# Minibinder mutations against a probable molybdenum cofactor guanylyltransferase

The target is a probable molybdenum cofactor guanylyltransferase from Thermodesulfobacteriota, possibly one domain of the full protein.

Target sequence: MSKSDVTGIILAGGKSRRMGREKLFLDVGGQPLFERVFYPLRMVFDDILIVANDQKRFERYQVPLVSDIYPGSALGGLYSGLMHAATPWGFVCAADMPFVNLSLIRYLLTQTTNYDIVVPVSEQGVEPLFACYSKRCLPAMEQALENRQYKIIDVWETLRVCEVPMTKFRHLPAIETAFINLNREEDVHYSHQLLTPKRG

The starting design is an 87-residue minibinder: MSEREKLEELRKRAREIFPKIKNVFIVEFILEVALKAVRKPRFEEDAKVVFKQIREQSGGEISKEEYKKKVLELLEVVKEVLEESKR

The site includes a helical stretch of the target carrying R36, Y39, P40, R42 and M43, another carrying L102, S103 and R106, and a loop around P173. The binder faces it mainly with its second and third helices.

All structures and outcomes here come from computation, and no affinity has been measured. Each variant is compared with the baseline, the best design up to that point. Mutations always refer to the binder.

## D46V and E56Y

Together, D46V and E56Y rank far lower than the starting design. In helix 3, the binder's D46 lies against target Y39 and forms a salt bridge with R42, while E56 pairs with target R36 and touches L195. Both replacements remove a negative charge facing an arginine, which may be why no reliable complex is predicted. Their separate effects are unknown.

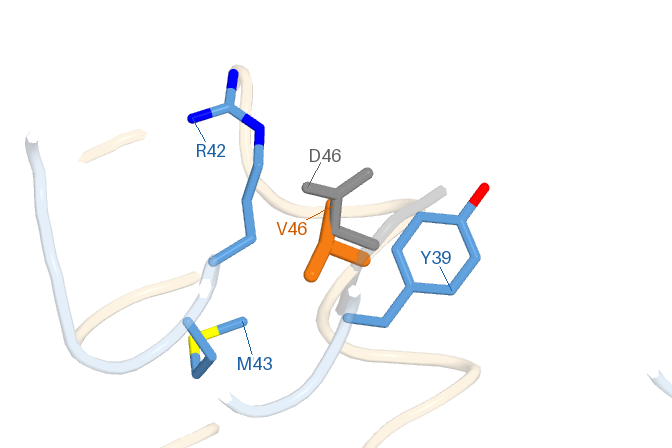
D46V near target Y39, R42 and M43, with the old side chain in gray, the new one in orange and target residues in blue. The close-ups each come from a single predicted structure, whose polar contacts are dashed; only those that persist from model to model count as bonds in the text.

## F25A and V49Y

F25A with V49Y gives a better predicted binder and becomes the baseline. In helix 2, F25 rests on target L172, whereas alanine only grazes R106. In helix 3, both valine and tyrosine at 49 contact target Y39. The aromatic ring may cover Y39 more fully, or removing F25 may let helix 2 settle, but neither mutation is tested alone.

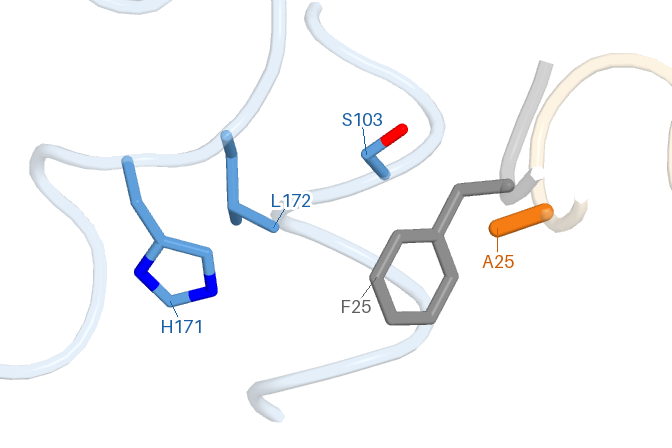
F25A beside target S103, H171 and L172.

## E56Q

E56Q is predicted to be severely damaging. Glutamine has nearly the shape of glutamate but cannot form its salt bridge with target R36, and the binder no longer docks convincingly. This points to the charge as important.

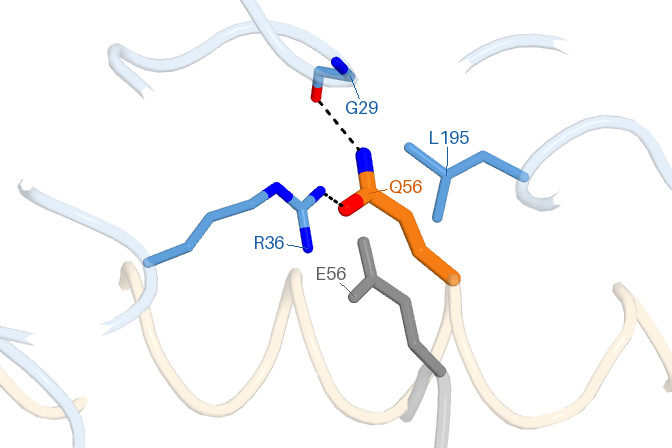
E56Q with target G29, R36 and L195.

## E56D

The E56D variant ranks lower. Aspartate keeps the charge but holds no stable contact with the target, giving up both R36 and L195. The binder's K52 also loses its hydrogen bond to the backbone of target G29. Being one carbon shorter, aspartate probably cannot reach, so this position seems to need length as well as charge.

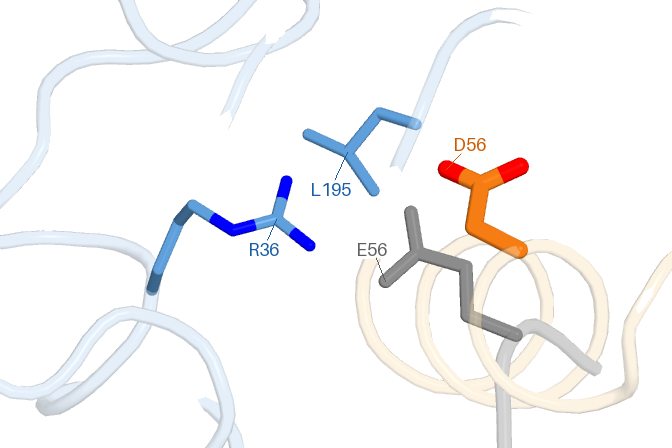
E56D with target R36 and L195.

## K52M

K52M is predicted to be tolerated, with essentially no change in rank, and is not kept. Methionine cannot make the helix 3 lysine's hydrogen bond to the backbone of target G29 and finds no lasting contact of its own. That bond appears dispensable.

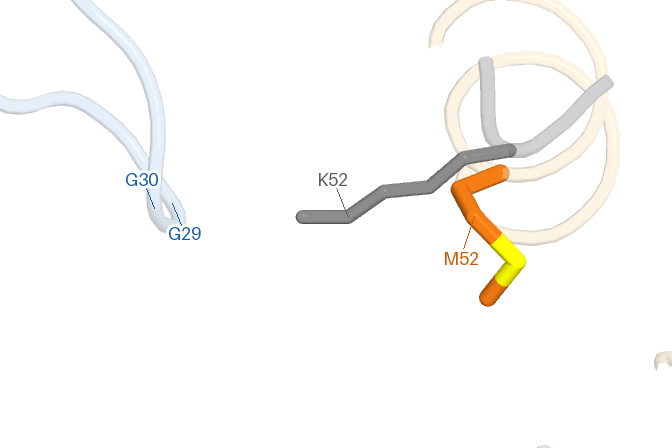
K52M next to target G29 and G30.

## F43Q and A47V

Combining F43Q and A47V produces a much poorer predicted binder. F43, in the loop between helices 2 and 3, lies on target R42 and M43, and the binder's A47 just brushes that methionine. The variant has no dependable docked structure. Glutamine may be too polar for this patch, valine may crowd it, or both.

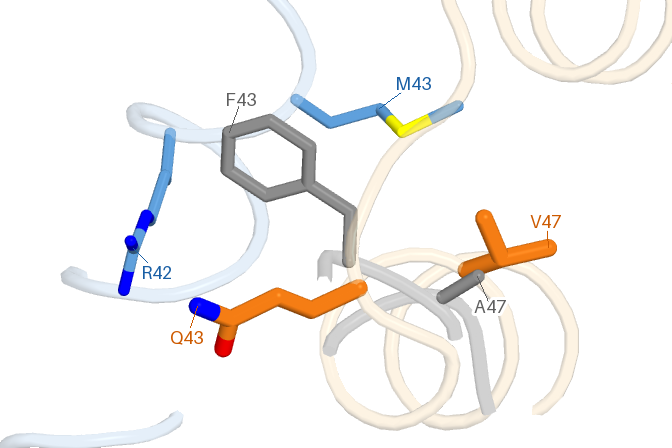
F43Q and A47V by target R42 and M43.

## F29D

F29D ranks far higher and is carried forward. The helix 2 phenylalanine sits against target V44, L102 and R106. Aspartate keeps contact with L102, hydrogen-bonds to both the side chain and backbone of S103, and forms a salt bridge with R106. Elsewhere, the binder's A25 now meets target P173, while its K36 loses a hydrogen bond to the backbone of target M43.

Although this spot accepts an aromatic ring, it offers hydrogen-bond donors and a positive charge. A small carboxylate can satisfy them, which likely explains the gain.

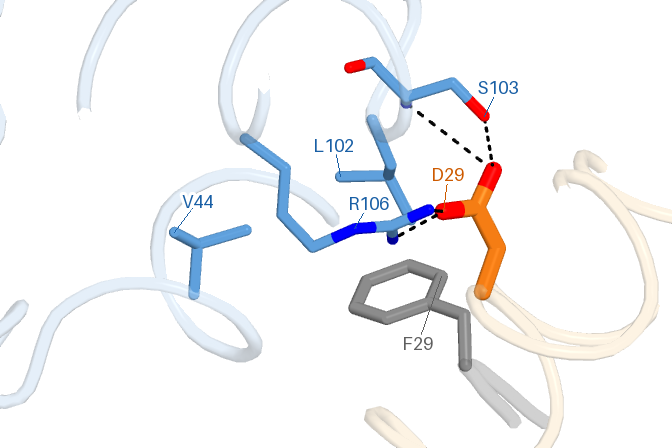
F29D among target V44, L102, S103 and R106.

## K36S

K36S leaves the ranking about level, so lysine stays. From helix 2, it hydrogen-bonds to the backbone of target R42, touches M43 and pairs with the target's D46. Serine still touches M43 and bonds to that residue's backbone instead, while the binder's E32 loses contact with target R106. The lysine's salt bridge seems optional.

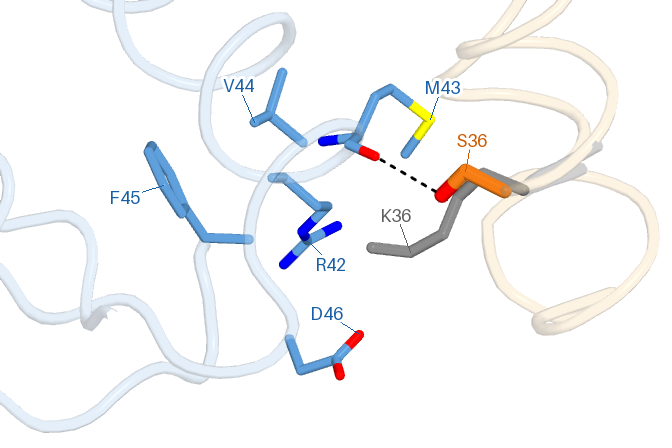
K36S alongside target residues R42 through D46.

## K52E

The charge reversal K52E is also predicted to be tolerated, without improving on the baseline. Like methionine, glutamate gives up the bond to target G29 and makes no persistent contact, suggesting that position 52 contributes little.

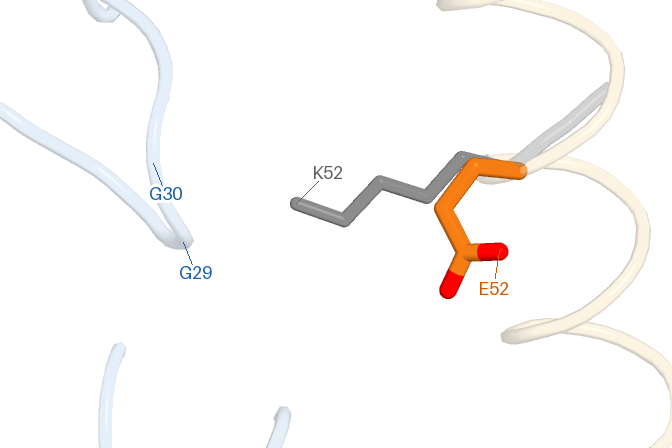
K52E next to target G29 and G30.

## Q53F and E56S

Q53F paired with E56S ranks much lower. In helix 3, phenylalanine preserves Q53's contacts with target R36 and P40 but not its hydrogen bond to the R36 backbone. Serine at 56 replaces the R36 salt bridge with a hydrogen bond and leaves L195. The binder's K52 and Q57 also lose their bonds to the backbones of target G29 and V100. Losing E56 could be enough to explain the drop, so the effect of Q53F remains uncertain.

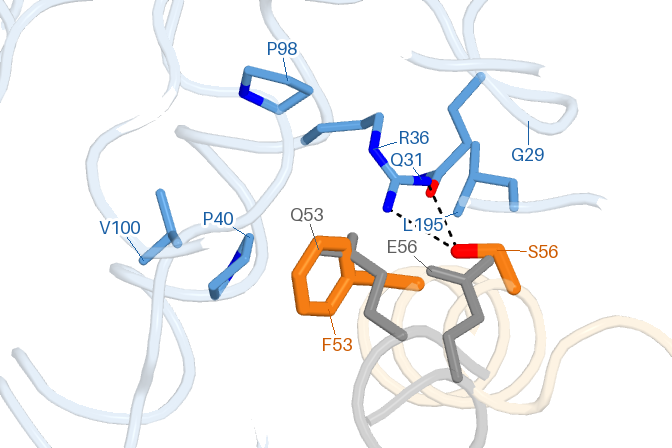
Q53F and E56S, with target residues including R36, P40, V100 and L195.

## F43L

F43L is predicted to be advantageous and joins the baseline. Leucine covers the same target residues as phenylalanine, R42 and M43. The binder's A47 now packs against that methionine, while its K36 loses the hydrogen bond to the R42 backbone. A smaller side chain that is still hydrophobic may let helix 3 sit closer.

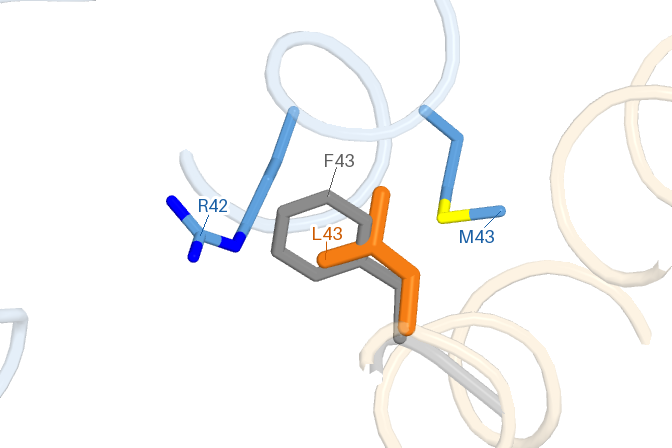
F43L against target R42 and M43.

## N23K

With N23K the rank barely moves, and the baseline stands. Either side chain at this loop position rests on target P173, and the added charge finds no partner.

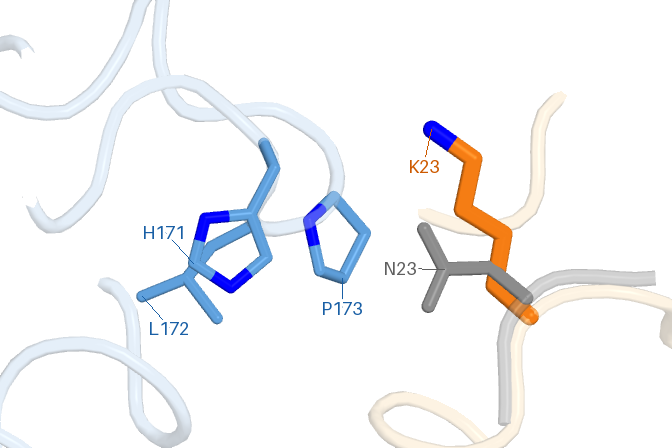
N23K near target H171, L172 and P173.

## E32H and A37G

E32H and A37G together are predicted to be highly damaging, leaving no credible binding pose. In the baseline, E32 forms a salt bridge with target K3 and lies against R106, while A37 lightly touches target M43. Histidine removes a negative charge between basic residues, and glycine may loosen helix 2. Either could be responsible.

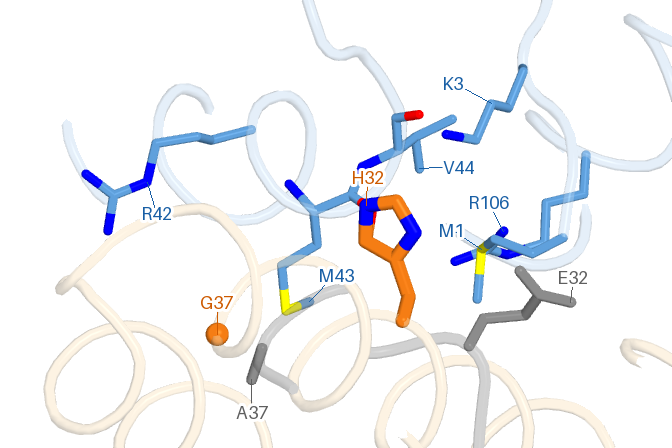
E32H and A37G, with target residues including K3, M43 and R106.

## A25S

A25S ranks about the same and is not adopted. Serine keeps alanine's contact with target P173 and adds a hydrogen bond from its own backbone to R106. The binder's E32 also gains a salt bridge with that arginine. The contacts do not explain why these additions bring no benefit.

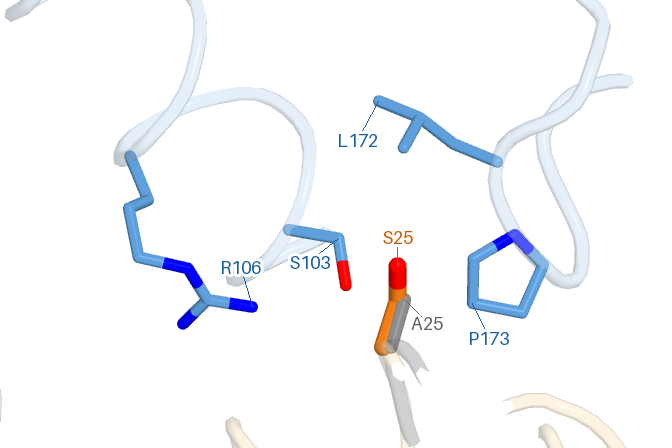
A25S with target S103, R106, L172 and P173.

## D46S and V50W

The variant carrying D46S and V50W ranks far lower, and its placement on the target is unresolved. Serine cannot reproduce the binder's D46 salt bridge with target R42. V50, in helix 3, nestles among target Y39, P40 and M43, where tryptophan is plausibly too large. The two explanations cannot be separated here.

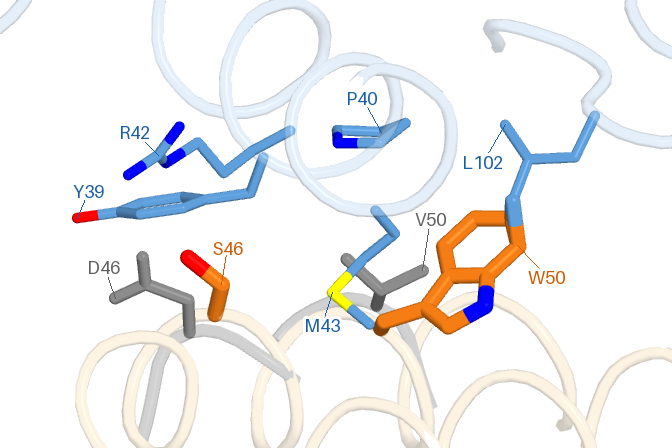
D46S and V50W with target Y39, P40, R42, M43 and L102.

## D29L

D29L makes a poorer predicted binder. Leucine touches target L102, S103 and R106 but forfeits aspartate's hydrogen bonds and salt bridge. The binder's V33 also leaves target M43. New bonds from binder E32 to target R106, and from binder K36 to the target M43 backbone, do not compensate. As with phenylalanine, nonpolar contact alone seems to serve this spot less well.

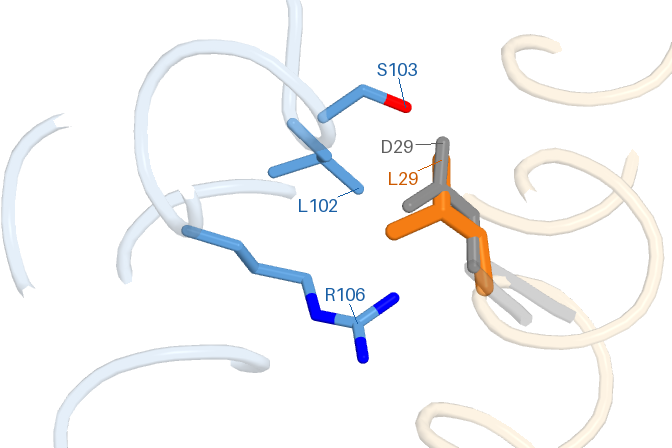
D29L facing target L102, S103 and R106.

## A25V and A37D

A25V with A37D ranks much lower. The binder shifts on the target, with valine only skimming S103 and P173, and aspartate losing A37's slight contact with M43. Binder D29 loses its packing on target L102 and S103 and its bond to the S103 backbone. Extra bulk at 25 or a charge near the methionine could each displace helix 2.

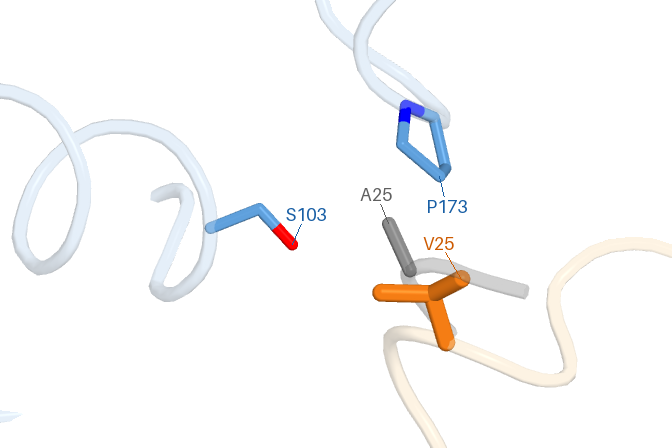
A25V near target S103 and P173.

## The resulting design

The best design carries F25A, F29D, F43L and V49Y. It ranks far higher than the start, and its interface is predicted with confidence.

Final sequence: MSEREKLEELRKRAREIFPKIKNVAIVEDILEVALKAVRKPRLEEDAKYVFKQIREQSGGEISKEEYKKKVLELLEVVKEVLEESKR

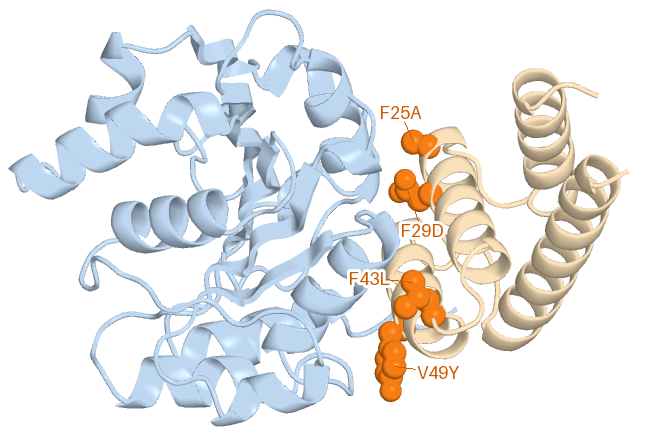
The final complex, with the target in pale blue, the binder in pale orange and side chains that differ from the start as orange spheres.

## What this target wants

The predictions favor acidic side chains placed precisely against the target's arginines. The clearest cases are aspartate at binder position 29, engaging target S103 and R106, and glutamate at 56, reaching target R36. Avoid hydrophobic replacements at 29 and shorter or neutral ones at 56. Binder D46 and E32, facing target R42 and K3, are worth keeping, though they are only changed in double mutants.

Over target Y39, P40 and M43, the models favor compact hydrophobic packing from binder V33, L43, A47 and V50, with leucine preferred to phenylalanine at 43. Tyrosine at 49 and alanine at 25 are supported as a pair, and serine also serves at 25. Variants that add bulk at 47 or 50, or replace A37, rank far lower, although each includes a second mutation.

Binder positions 23, 36 and 52 accept the substitutions tried with little predicted effect, making them the likeliest places to vary the sequence without disturbing the interface.